# Mutations in a nanobody against a Marivita halobacterial output domain-containing protein

The target was the halobacterial output domain-containing protein from Marivita.

Target sequence: MSECARTPVETSRCVIEAILRDLSDTYTGLDGGGIASITQDATWKYTVAIAREERLDLITYTVVLHDDGMVEITDRAKSTKSY

Starting nanobody, numbered sequentially along the chain: QVQLQESGGGSVQAGGSLTLSCAASGYTFSLFAFGWFRQAPGKENEGVAAISSSGGSTTYADSVKGRFTISRDNAKDTVYLRMNSLKPEDTAIYYCASARFRSDDPDDYDYWGQGTQVTVSS

In silico complex, binder last:
Amino acid sequence: MSECARTPVETSRCVIEAILRDLSDTYTGLDGGGIASITQDATWKYTVAIAREERLDLITYTVVLHDDGMVEITDRAKSTKSY
Amino acid sequence: QVQLQESGGGSVQAGGSLTLSCAASGYTFSLFAFGWFRQAPGKENEGVAAISSSGGSTTYADSVKGRFTISRDNAKDTVYLRMNSLKPEDTAIYYCASARFRSDDPDDYDYWGQGTQVTVSS
């Protein structure tokens, strides 16, 4: 049984862990410096900035935390930001 | 192996309606986001609409908001674009595309259909 709903910090940890696991499985960019930042845009919305040679890839995750502690990813959106 | 096939294109008078379909095969449909893109002669490929893998998030180009609706049926492995109030400037080849991330940028999409022509006459 997951303790992900016990405190706000534990909720954030569980959500970020799920996002990073998903990103490792789905993002295939081979250049650049890796994750530059993780920003909570809203309670259930996070943006991961990935450094590329000449730009940032921004992956915005929308999630739902279920009562059993399971984190469900409901949207994965990608955009690009020039330096 | 992966195949996306559009259908439903054709000619219609301005003000008319068409519904495009995109049948997908060769992968697990529910893991993918989908987009519709269009290219008119002499213009760059333009994002029209996109839908998340869950179907819960959609985006639209400003030029089609309120007129076009993207939807998906995960039981039939099919994505739809319902186009209402068509204008001559909607004339283009329409492409279905899929990727693990929903995006407005055609360069972010991994799989593409062959395209279907939509022609809107005044």

All structures and binding effects described here were computed, and none was measured.

Round 1. S53R replaced a serine in the nanobody's CDR2 that only grazed target R76. In this variant, predicted recognition of the target was poorer than in the starting design, which remained the current lead. The arginine brought its positive charge close to R76, and that repulsion was the likely cost. Binder S54 also lost its packing against target T74, although binder R100 gained a backbone hydrogen bond to R76.

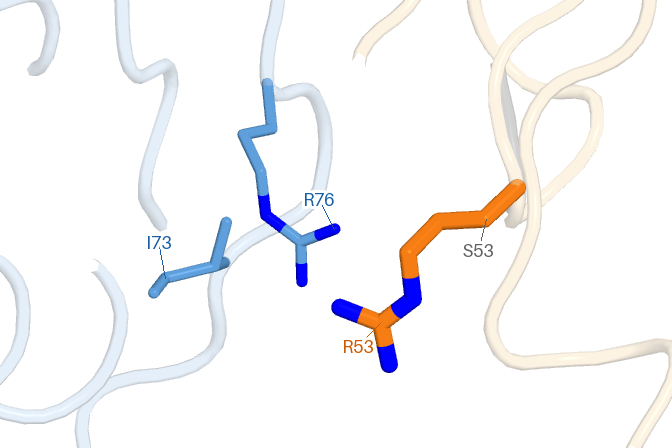
S53R is shown near target I73 and R76, with the old side chain in gray, the new one in orange and target residues in blue. In every panel, a dashed line is a polar contact in that particular model; a bond that most other predictions lack is treated as absent in the text.

Round 2. S57E changed a CDR2 serine resting on target D75, while R102V changed a CDR3 arginine that formed a salt bridge with D75, lay against target A77 and paired its backbone with those of target R76 and K78. Carrying both mutations, the modelled complex appeared far less stable than the current lead. No reliable pose emerged. Removing a positive charge near D75 and adding a negative one could each have hurt.

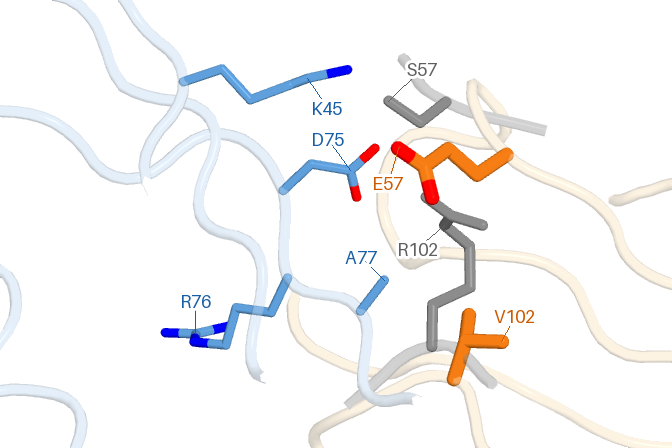
R102V and S57E are shown with target K45, D75, R76 and A77.

Round 3. S57A shortened the serine on target D75, and S103W replaced a CDR3 serine that touched target K78 and hydrogen-bonded to its backbone. Together they yielded a binder predicted to be far looser than the current lead. The variant could not be placed with confidence. A bulky indole might have crowded the neighbouring backbone pairing, but its effect was not separated from the alanine's.

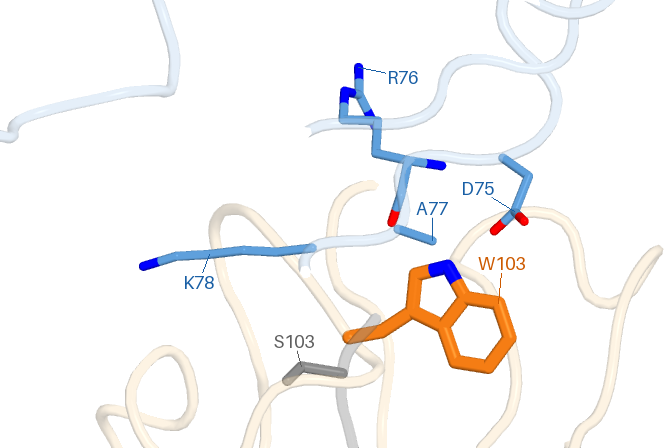
S103W is shown with target D75, R76, A77 and K78, with the variant laid onto the earlier design's pose.

Round 4. S54Q altered a CDR2 serine that sat against target T74 and hydrogen-bonded to its backbone; R100L replaced a CDR3 arginine close to the like-charged target R76. Computed recognition was poorer than in the current lead. L100 met target T26 and made a backbone hydrogen bond to R76, while Q54 still touched T74 but lost the hydrogen bond. That loss may have outweighed any relief of repulsion, or leucine may have suited position 100 poorly.

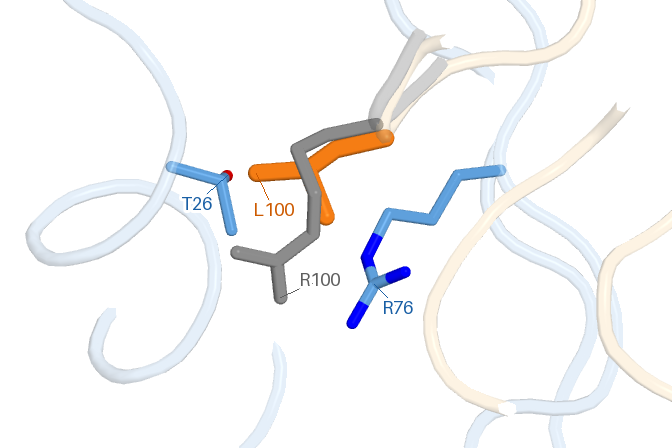
R100L is shown with target T26 and R76.

Round 5. S54T added a methyl group to the serine bonded to target T74, and D107A changed a CDR3 aspartate with no persistent target contact. The modelled complex appeared about as stable as the current lead, and neither mutation was kept. T54 preserved both the packing and the hydrogen bond to the T74 backbone, and A107 stayed out of the interface. Set beside the glutamine result, this suggested that a short hydroxyl side chain suited position 54.

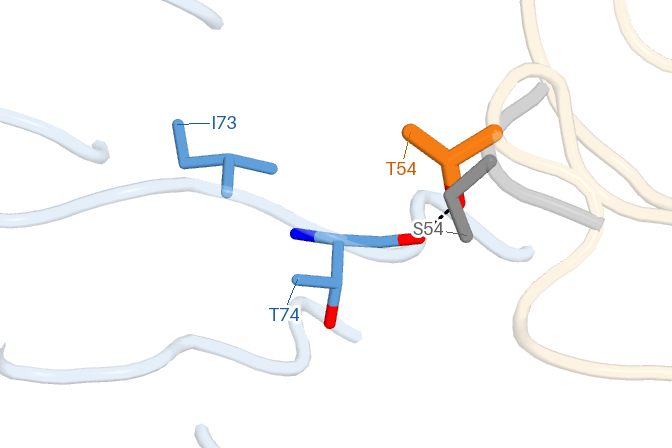
S54T is shown with target I73 and T74.

Round 6. R102V, this time alone, replaced the arginine that bridged to target D75 and ran along target R76, A77 and K78. It yielded a far looser predicted binder than the current lead. Again there was no trustworthy pose, so this mutation was enough to explain round 2. Valine could in principle have kept the backbone hydrogen bonds, which pointed to the arginine's charge and reach as what held CDR3 against the target strand.

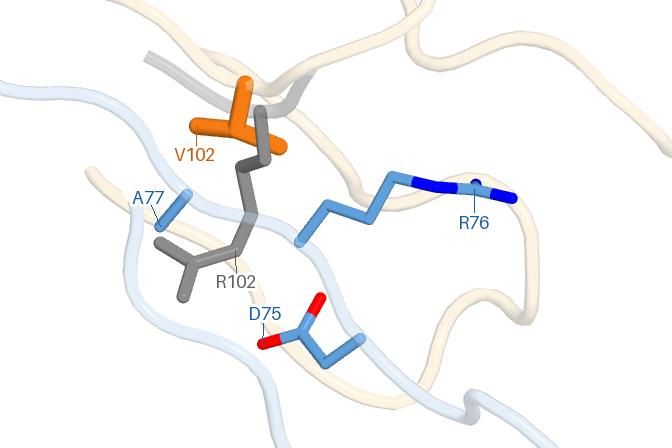
R102V is shown with target D75, R76 and A77.

Round 7. S57L replaced the serine on target D75, and F101I replaced a CDR3 phenylalanine nestled among target T26, Y27, I59, R76 and K78. In this variant, predicted recognition was poorer than in the current lead. Its position on the target was uncertain. Isoleucine probably could not fill the space of the flat aromatic ring, though a leucine beside the charged D75 may also have cost something.

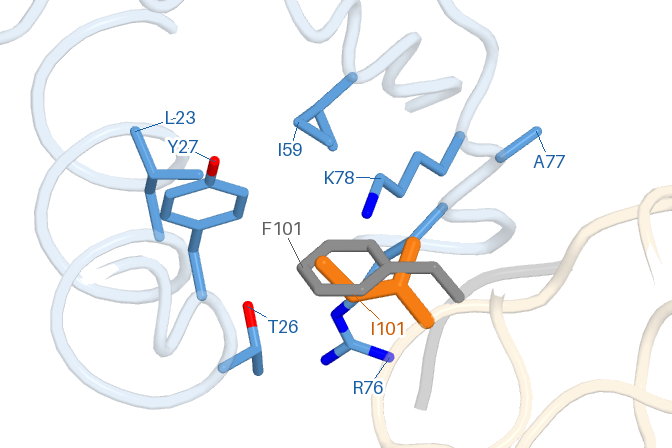
F101I is shown with target L23, T26, Y27, I59, R76, A77 and K78.

Round 8. R100A truncated the arginine near target R76, and F101I again replaced the ring lying against target T26, Y27 and I59. With this pair, the computed complex appeared far less stable than the current lead. No dependable pose was found. Both variants containing F101I had lost ground, consistent with a need for the ring, although it was never changed alone. The larger drop here may have come from shrinking adjacent side chains at once.

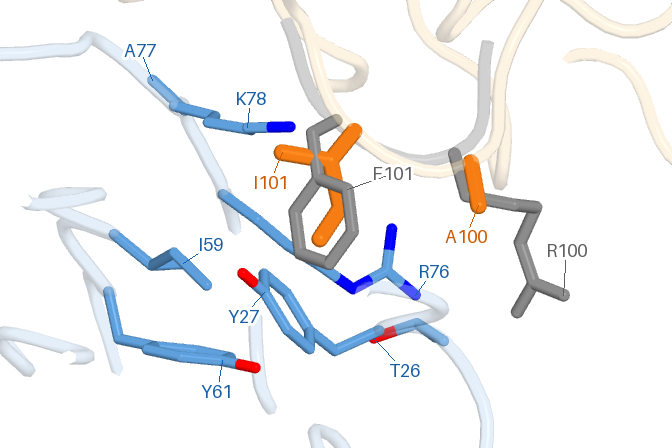
F101I and R100A are shown with target T26, Y27, I59, Y61, R76, A77 and K78.

Round 9. S57N changed the serine on target D75, and R100Y changed the arginine beside target R76. Applied together, they yielded a binder predicted to be tighter, which became the current lead. N57 stayed against D75, Y100 settled onto target T26, and binder L31 in CDR1 gained a backbone hydrogen bond to R76. Trading a repulsive charge for aromatic packing was a plausible reason, but the asparagine could have shared the credit.

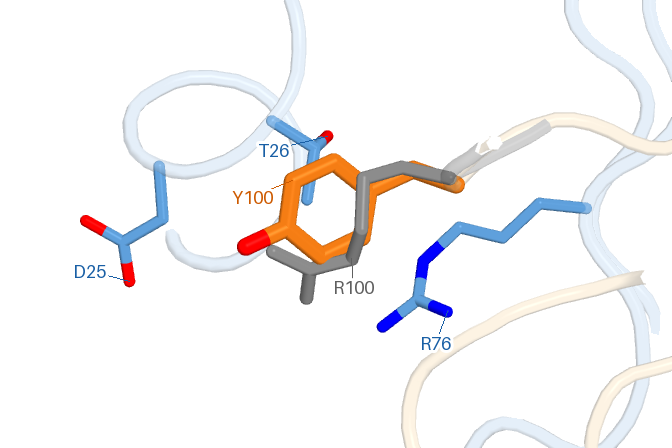
R100Y is shown with target D25, T26 and R76.

Round 10. G56R in CDR2 and A99S in CDR3 both altered residues without lasting target contacts. Predicted recognition improved over the current lead, and both mutations were carried forward. R56 reached target E72 to form a salt bridge and leaned on target T74, while S99 remained out of contact. The new charge pair was the more visible explanation, though an indirect effect of the serine on CDR3 could not be excluded.

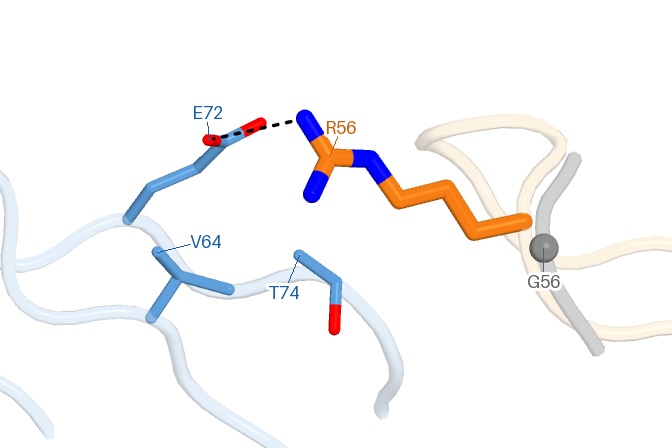
G56R is shown with target V64, E72 and T74.

Round 11. L31A trimmed the leucine whose backbone bonded to target R76, and S103A changed a serine that by now only brushed target K78. Carrying these, the modelled complex appeared about as stable as the current lead, which was retained. A31 kept the backbone hydrogen bond and A103 rested against K78. Neither the leucine side chain nor the serine hydroxyl seemed to contribute much.

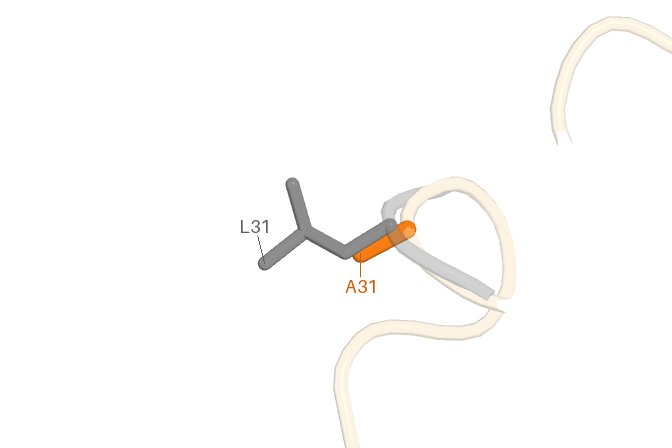
L31A is shown, with no target residue near enough to be drawn.

Round 12. S53L returned to the CDR2 serine that scarcely reached target R76. It yielded a tighter predicted binder and became the current lead. L53 lay against target T74 and D75, probably burying strand surface that serine was too small to cover. Unlike the arginine of round 1, it added bulk without bringing a positive charge toward R76.

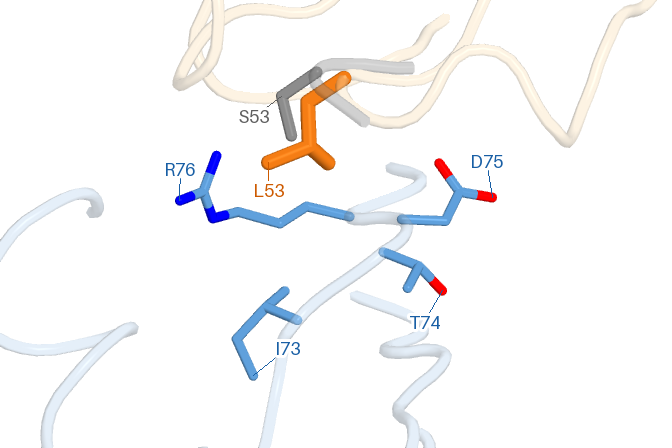
S53L is shown with target I73, T74, D75 and R76.

Round 13. Y100I replaced the tyrosine that rested on target T26 and, in the current lead, also made a backbone hydrogen bond to target R76. In this variant, computed recognition was poorer. I100 kept both interactions and even added packing against R76, so the contacts did not explain the loss. The broad ring may simply have fitted this surface better than a branched aliphatic group.

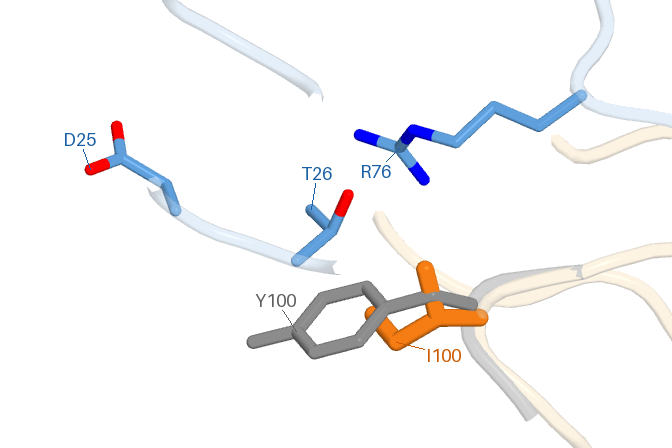
Y100I is shown with target D25, T26 and R76.

Round 14. Y100D put an acid in place of the same tyrosine, at target T26 and R76. The modelled complex appeared less stable than the current lead. D100 retained the tyrosine's contacts and added a salt bridge with R76, while binder L53 shifted from target D75 to I73. The bridge perhaps failed to repay the loss of the ring and the cost of stripping water from a carboxylate.

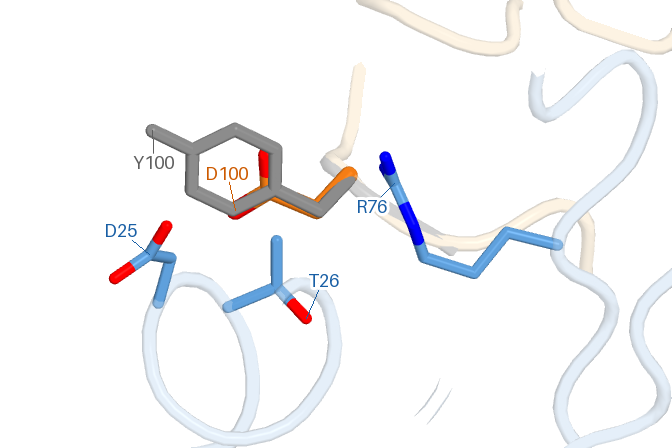
Y100D is shown with target D25, T26 and R76.

Round 15. L53G removed the side chain lying on target T74 and D75. This yielded a binder predicted to be looser than the current lead. G53 made no sustained contact, and binder Y100 lost its backbone hydrogen bond to target R76. The result supported round 12 and suggested that the leucine also steadied the interface beyond its own contacts.

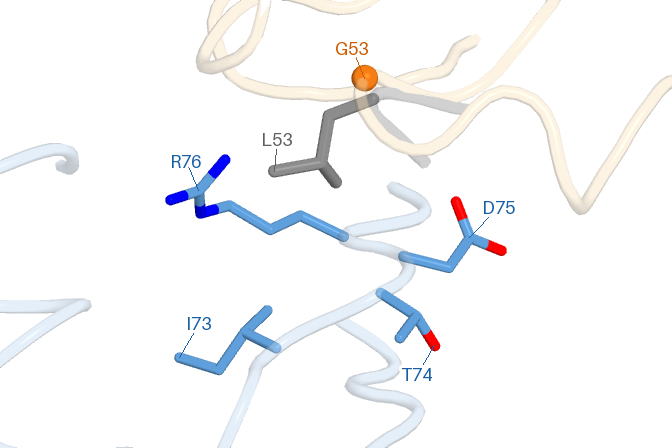
L53G is shown with target I73, T74, D75 and R76.

Round 16. S103D replaced the serine that lightly touched target K78. Predicted recognition was poorer than in the current lead. D103 pressed against K78 without forming a salt bridge, and binder D108 lost its packing on that lysine. Binder S54 also lost its hydrogen bond to the target T74 backbone, and binder L53 moved from target D75 to I73. The extra acid seemed to have unsettled both loops.

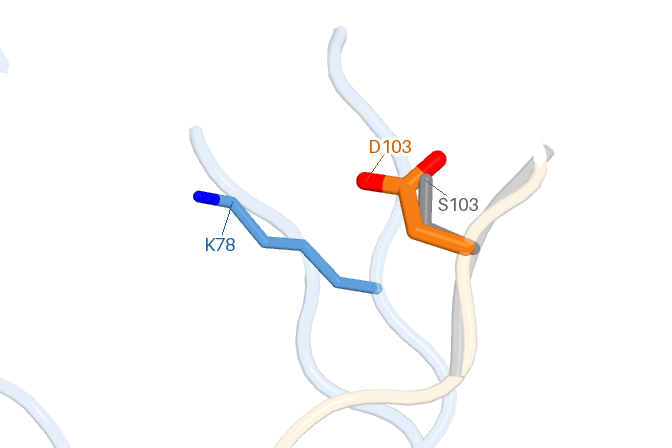
S103D is shown with target K78.

The best design overall came from round 12 and carried S53L, G56R, S57N, A99S and R100Y. It was predicted to bind far better than the starting nanobody, with a confidently modelled interface.

Final sequence: QVQLQESGGGSVQAGGSLTLSCAASGYTFSLFAFGWFRQAPGKENEGVAAISLSGRNTTYADSVKGRFTISRDNAKDTVYLRMNSLKPEDTAIYYCASSYFRSDDPDDYDYWGQGTQVTVSS

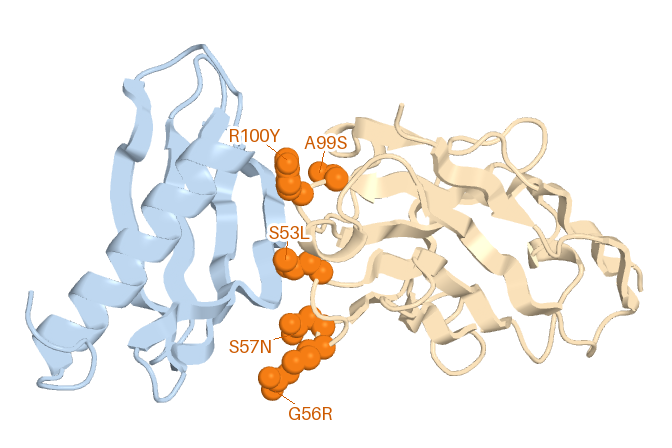
The whole final complex is shown with the target in pale blue, the binder in pale orange and side chains that differ from the start as orange spheres.

The predictions favored a binder that laid CDR2 and CDR3 along the target strand from T74 to K78. In CDR3, the clearest requirement was R102, pairing with the strand's backbone and bridging to target D75. Beside it, aromatic residues were favored: F101 against target T26, Y27 and I59, and Y100 on T26. Binder D108, never mutated, supplied a salt bridge to target K78.

In CDR2, the predictions favored leucine at 53 and a short hydroxyl side chain at 54 for the target T74 backbone. N57 and R56 each arrived with another mutation, and the bridge from R56 to target E72 was not among the final model's contacts, so their value was less certain. The changes to avoid were a positive charge facing target R76, loss of the binder's R102 or either aromatic ring, glycine at 53, and an acidic or probably a bulky residue at 103, where serine or alanine sufficed.